# Substitutions in a minibinder against an archaeal DUF192 protein

The site on the DUF192 domain-containing protein from an Altiarchaeales archaeon posed a mixed chemical problem. A binder had to cover flexible, nonpolar methionines, satisfy the backbone hydrogen bonds of an exposed strand, and accommodate charged side chains nearby. All structures and binding effects described here were predicted, and none was measured.

Target sequence: MPELPEGKTIVINENTYEVSFAETGMELMTGLKGVASLDPYAAMLFDFGMIMEVIMTPKGCLIPLDVAFISGDGKVEEIKTLDPANGFTQSSSMRVRYALEAPVGFFEQNGISVGDTISNL

Starting binder, 65 residues: KPPRYIHVNLDGLSPKEIDEAFREAYKKLLEDKNAVVILKLGDNVIVLSNRSDTDIDEVPKEIAQ

Structure prediction before any mutation:
Amino acid sequence: MPELPEGKTIVINENTYEVSFAETGMELMTGLKGVASLDPYAAMLFDFGMIMEVIMTPKGCLIPLDVAFISGDGKVEEIKTLDPANGFTQSSSMRVRYALEAPVGFFEQNGISVGDTISNL
Amino acid sequence: KPPRYIHVNLDGLSPKEIDEAFREAYKKLLEDKNAVVILKLGDNVIVLSNRSDTDIDEVPKEIAQ
Repeated sequence: MPELPEGKTIVINENTYEVSFAETGMELMTGLKGVASLDPYAAMLFDFGMIMEVIMTPKGCLIPLDVAFISGDGKVEEIKTLDPANGFTQSSSMRVRYALEAPVGFFEQNGISVGDTISNL
Repeated sequence: KPPRYIHVNLDGLSPKEIDEAFREAYKKLLEDKNAVVILKLGDNVIVLSNRSDTDIDEVPKEIAQ
């Protein structure tokens, strides 16, 4: 198992989540690639440091992931799947600052949808 | 106007040098709205674009693999 970055706490719709936090270039490049299994807290928040369109590739991912693309003000703009079996990249359809990667089904299971707000980013 | 692709190979760089490469990528994105920066570290790829209508089909296949 690759080592995950130091975590932080975020708030989504009044619920608190502990997530891994990628903000350095190395952490952003690594993401959850090479991770074979996730514990219940293995979501990873990416802070790209500016608002931009981002393309995420499933290459190097050992498991399928869902990714939420998040605006600079913390709104979930899109939720897409990174499935290594398919090989398709996923891009944000708009400029975003953050992405949150989690196991497939995480957002649905936690009642998190497009339009929801994330705080403590 | 077609995108200006900027390829950044991160292989062999230290974590600090990779952070500097990201800073340089951000600078280029701020100076040129048409720029698309492709950062590659081994098989890991992130593509950053300051374009408002990025077309994923225009990204070279060898990067999207």

At the start, the binder's first helix and second strand lay against a target helix bearing Met26 and Met29, while its third strand paired with target Glu53 and Ile55. Each trial was compared with the parent sequence, the best design up to that point.

1. N44I left predicted affinity about the same. In the binder's third strand, isoleucine rested against target Met29 and Lys33, as asparagine had. Binder Asp19 gained a hydrogen bond to the target Met26 backbone, while binder Asp43 lost its salt bridge to target Lys59. Asn44 stayed.

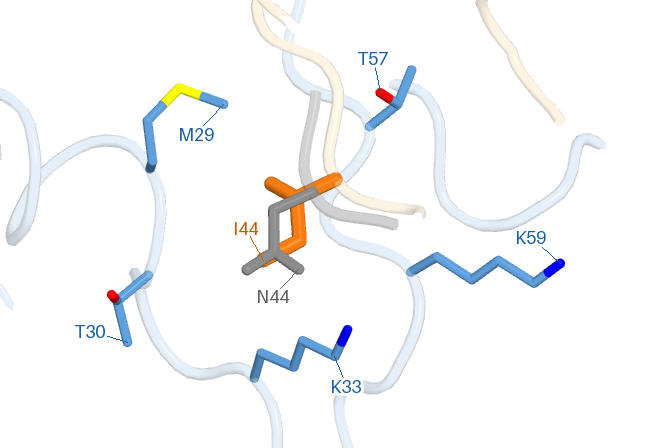
N44I near target Met29, Lys33 and Lys59, with the old side chain gray, the new one orange and target residues blue. Only one of the repeated predictions is pictured each time, with dashes for its possible hydrogen bonds; the text goes by what most predictions agree on, which may be fewer bonds.

2. T54N made no appreciable difference to predicted binding. The loop threonine had touched target Glu53 and made a backbone hydrogen bond to it, whereas asparagine held no lasting contact. Those interactions seemed dispensable here, and the parent sequence was unchanged.

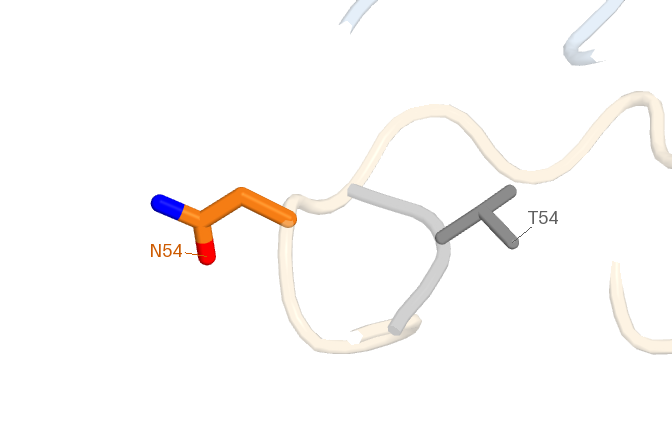
T54N, with the old binder overlaid on the new pose and no target residue close enough to draw.

3. S52G gave a better predicted binder. Serine in this loop had only grazed target Glu53; glycine made a backbone hydrogen bond to it, and binder Ser49 added another hydrogen bond to the same glutamate. Glycine's conformational freedom may have let the loop settle closer. The substitution was carried forward.

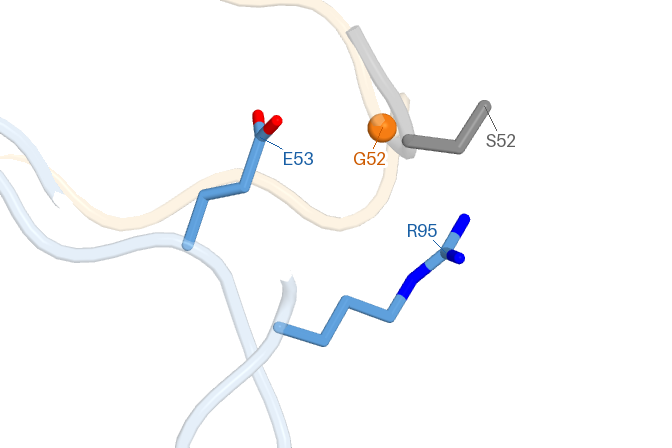
S52G beside target Glu53 and Arg95.

4. F22M was expected to leave affinity much as it was. Both side chains reached from the first helix to target Gly25, Leu28 and Met29, and binder Tyr26 gained packing against target Phe48. A long, flexible nonpolar chain could apparently stand in for the ring, but Phe22 was retained.

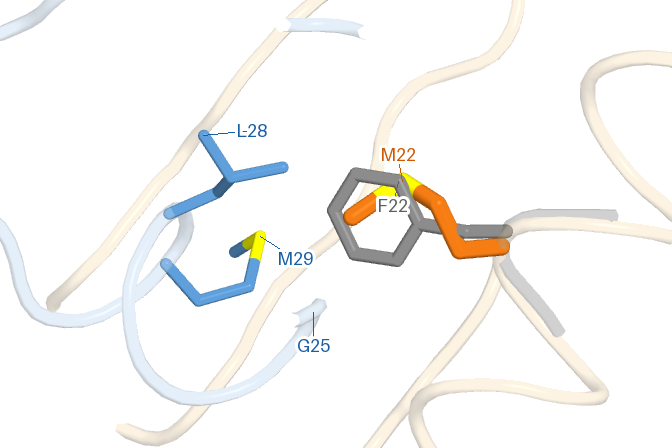
F22M facing target Gly25, Leu28 and Met29.

5. With V47F, predicted binding stayed about level. Phenylalanine kept this third-strand position against target Ile55 but lost valine's backbone hydrogen bond to it, and binder Lys33 approached the like-charged target Arg95. The contacts did not explain why this cost so little. Val47 remained.

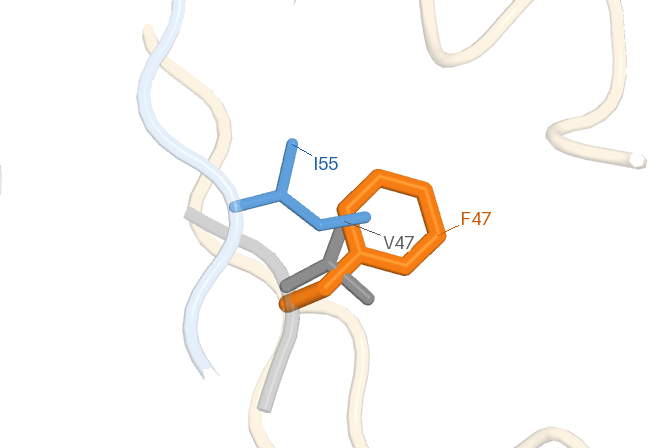
V47F next to target Ile55.

6. G52Y was expected to reduce affinity. Tyrosine lay against target Arg95 and hydrogen-bonded to it, but both bonds to target Glu53 that had arrived with glycine disappeared. The new contacts seemed a poor exchange for the loop geometry that glycine allowed, and Gly52 was kept.

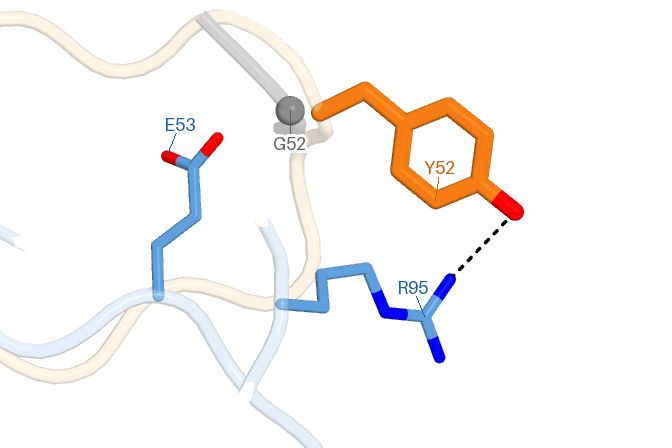
G52Y with target Glu53 and Arg95.

7. R51P produced a far poorer predicted binder and was dropped. The loop arginine had scarcely reached target Glu53, yet the variant could not be placed reliably on the target. Proline's rigid backbone may have distorted the loop, though there were no dependable contacts to confirm this.

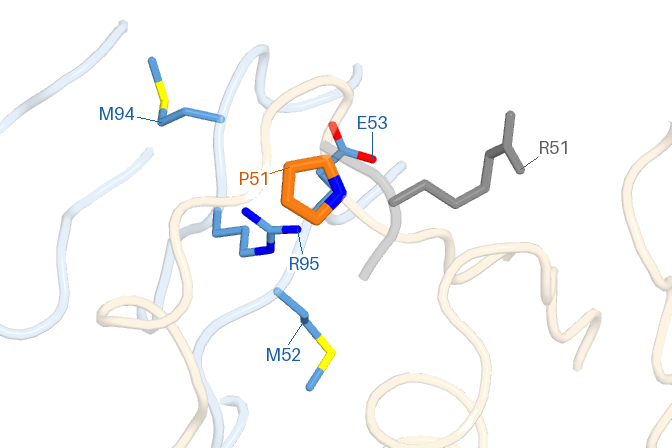
R51P overlaid on the earlier design's pose, near target Met52, Glu53, Met94 and Arg95.

8. Together, I46L and N50M were expected to enhance affinity. In the third strand, Leu46 kept contact with target Met29 and exchanged target Leu28 for Phe48. In the following loop, Asn50 had hydrogen-bonded to target Arg95; methionine did so through its backbone and also nestled against target Met50, Met52 and Arg95. The binder lost the Asp43 salt bridge, an Asp53 backbone bond to target Glu53, and Ile56 packing on target Ile55. Better nonpolar coverage may have outweighed these losses, but neither substitution could be credited alone. Both entered the parent sequence.

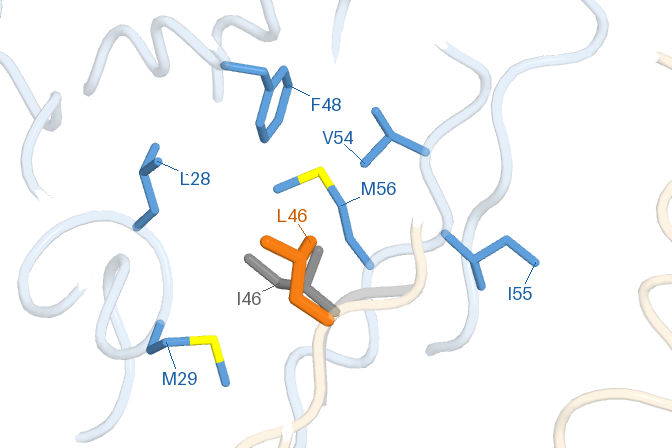
I46L among target Leu28, Met29, Phe48 and Val54.

9. The pair I18W and F22I yielded a far poorer predicted binder. In the first helix, Trp18 kept target Met26 but lost Gly25, while Ile22 kept target Gly25 but lost Leu28 and Met29. Binder Asp19 and Asn44 lost their hydrogen bonds to the backbone of that target helix, and binder Leu41 left Met29, although binder Ile56 regained target Ile55. Enlarging one side chain while shortening the other probably spoiled the fit between the helices. Neither was kept.

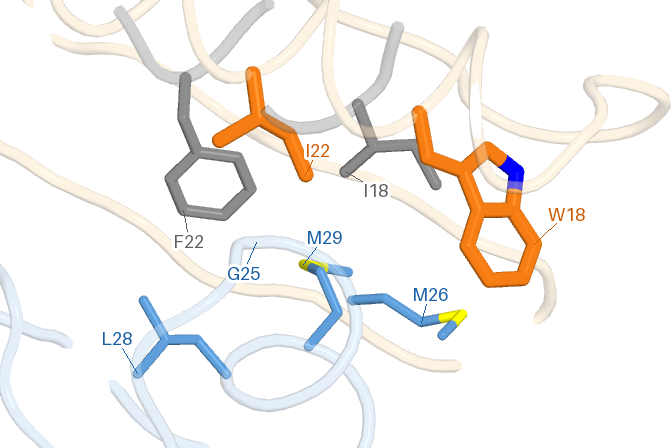
I18W and F22I opposite target Gly25, Met26, Leu28 and Met29.

10. Combining L10V with I18F was expected to reduce affinity. The shorter valine lost the contact that loop residue Leu10 had made with target Met29. Phe18 reached Met29 in addition to target Gly25 and Met26, but binder Asp19 lost its hydrogen bond to the Gly25 backbone. Either substitution could have been responsible, and both were set aside.

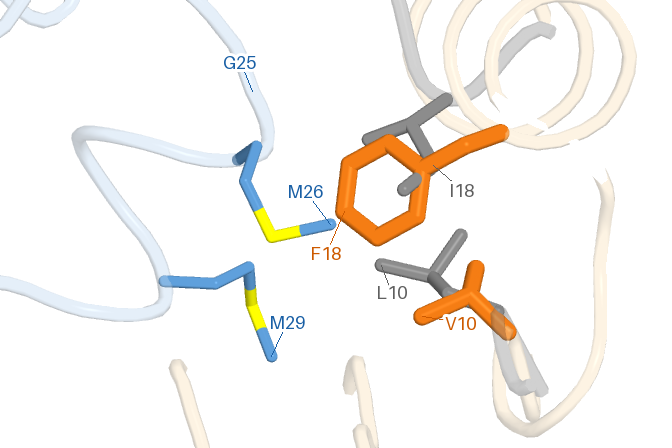
L10V and I18F near target Gly25, Met26 and Met29.

11. N44W made a poorer predicted binder and was not retained. Tryptophan added target Thr30 to the contacts with Met29 and Lys33, but gave up the hydrogen bond that Asn44 made to the target Met29 backbone in this parent sequence. Since isoleucine had been tolerated earlier, bulk may have mattered as well as the missing bond.

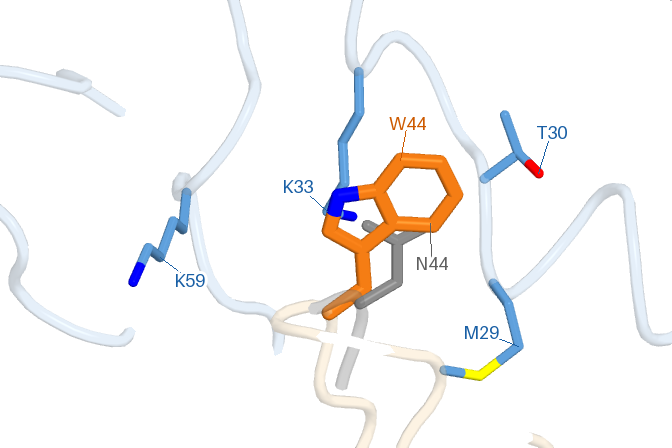
N44W beside target Met29, Thr30, Lys33 and Lys59.

12. L41P was expected to reduce affinity sharply. Leucine in the second strand had spanned target Met26 and Met29, whereas proline reached only Met29. Binder Ile56 also replaced Val59 against target Ile55. Proline lacks a backbone NH and probably disturbed the strand as well as the packing. Leu41 stayed.

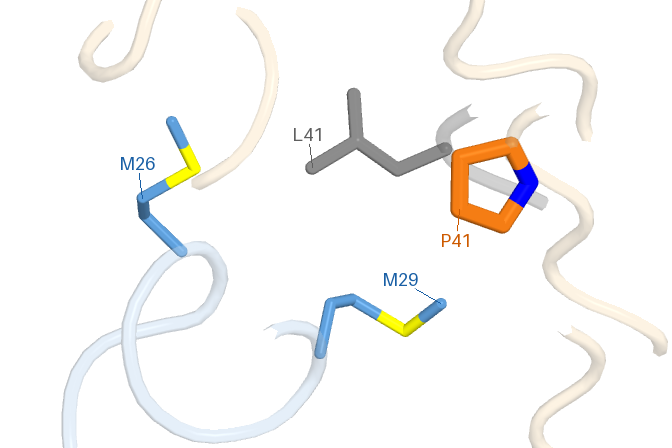
L41P with target Met26 and Met29.

13. L41W with R51N gave a far poorer predicted binder. Tryptophan still touched target Met26 and Met29, and binder Pro15 gained contact with Met26, while Asn51 lost arginine's marginal contact with target Glu53. Binder Ser49 and Gly52 each lost a hydrogen bond to Glu53, and binder Val59 left target Ile55. Crowding by tryptophan, a shifted loop, or both could have accounted for this. The pair was discarded.

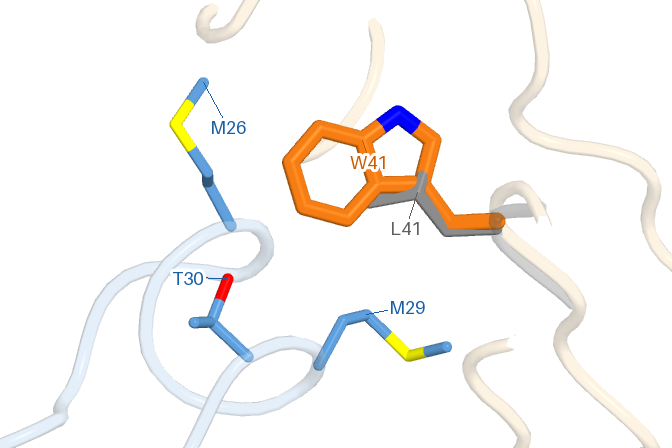
L41W near target Met26, Met29 and Thr30.

14. P60D gave a far better predicted binder. Proline in the second helix had made no persistent target contact; aspartate hydrogen-bonded to target Thr89, and the salt bridge from binder Asp43 to target Lys59 returned. A carboxylate is a good partner for threonine, and removing proline may also have eased the helix. Asp60 joined the parent sequence.

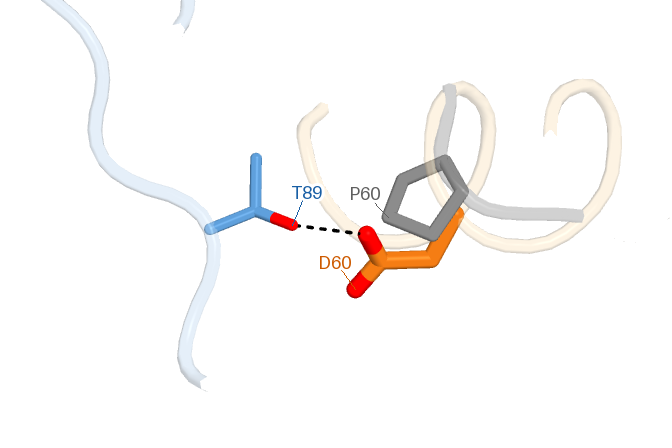
P60D next to target Thr89.

15. M50P changed predicted affinity little. Methionine's packing against target Met52 gave way to a backbone hydrogen bond with target Arg95. At target Glu53, binder Asp53 gained a backbone hydrogen bond while binder Ser49 lost a bond. These exchanges appeared to balance, and the binder kept methionine.

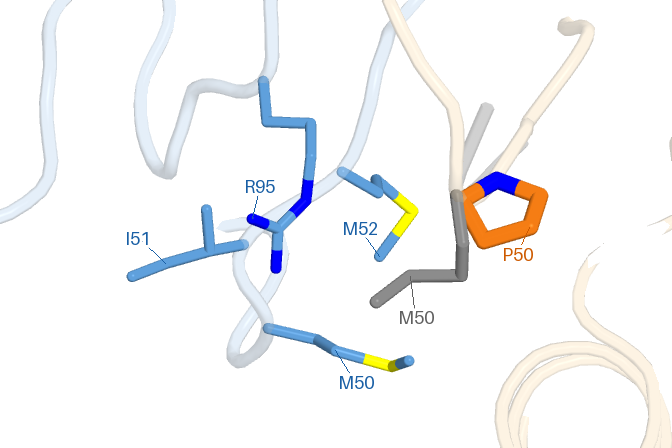
M50P among target Met50, Ile51, Met52 and Arg95.

16. D60R was expected to reduce affinity greatly and was rejected. Arginine only brushed target Thr89, where aspartate had hydrogen-bonded. The Asp43 salt bridge disappeared, as did packing of binder Tyr26 on target Phe48 and binder Thr54 on target Ile55. New backbone bonds from binder Val45 and Asp53 to target Thr57 and Glu53, respectively, did not compensate. This suggested that aspartate had contributed more than the mere absence of proline.

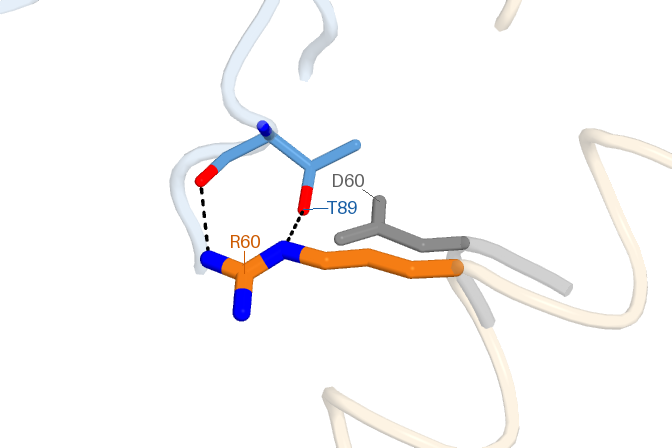
D60R beside target Thr89.

The best design, from trial 14, carried I46L, N50M, S52G and P60D and was a far better predicted binder than the start, with a confidently modelled interface.

Final sequence: KPPRYIHVNLDGLSPKEIDEAFREAYKKLLEDKNAVVILKLGDNVLVLSMRGDTDIDEVDKEIAQ

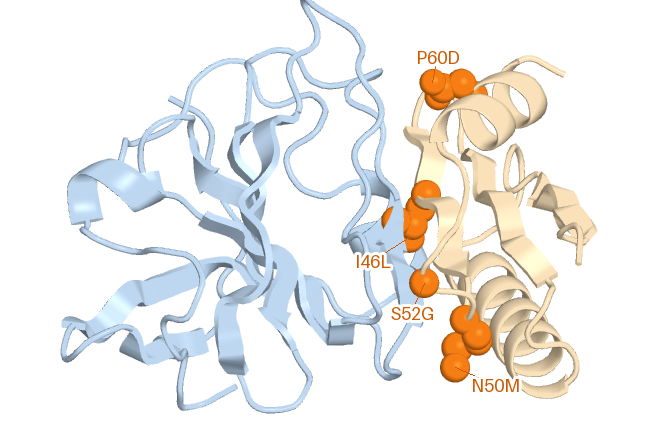
The final complex, with the target pale blue, the binder pale orange and side chains that differ from the start as orange spheres.

The predictions favored a binder that surrounded target Met26 and Met29 with nonpolar side chains of fitting size: Leu10, Ile18, Phe22 (or methionine), Leu39, Leu41 and Leu46. Binder Tyr26, Leu30, Leu48 and Met50 covered a second patch around target Met50 and Met52, while binder Val47 and Ser49 paired with the target strand. The clearest single gains came from glycine at binder position 52, beside target Glu53, and aspartate at 60, facing target Thr89.

The predictions disfavored proline at binder positions 41 and 51, although it was tolerated at 50, along with tryptophan at 44, tyrosine at 52 and arginine at 60. Aromatics at 18 and 41 also fared poorly, but were tried only alongside other substitutions. Overall, the models preferred snug nonpolar packing that preserved the surrounding hydrogen bonds over added bulk.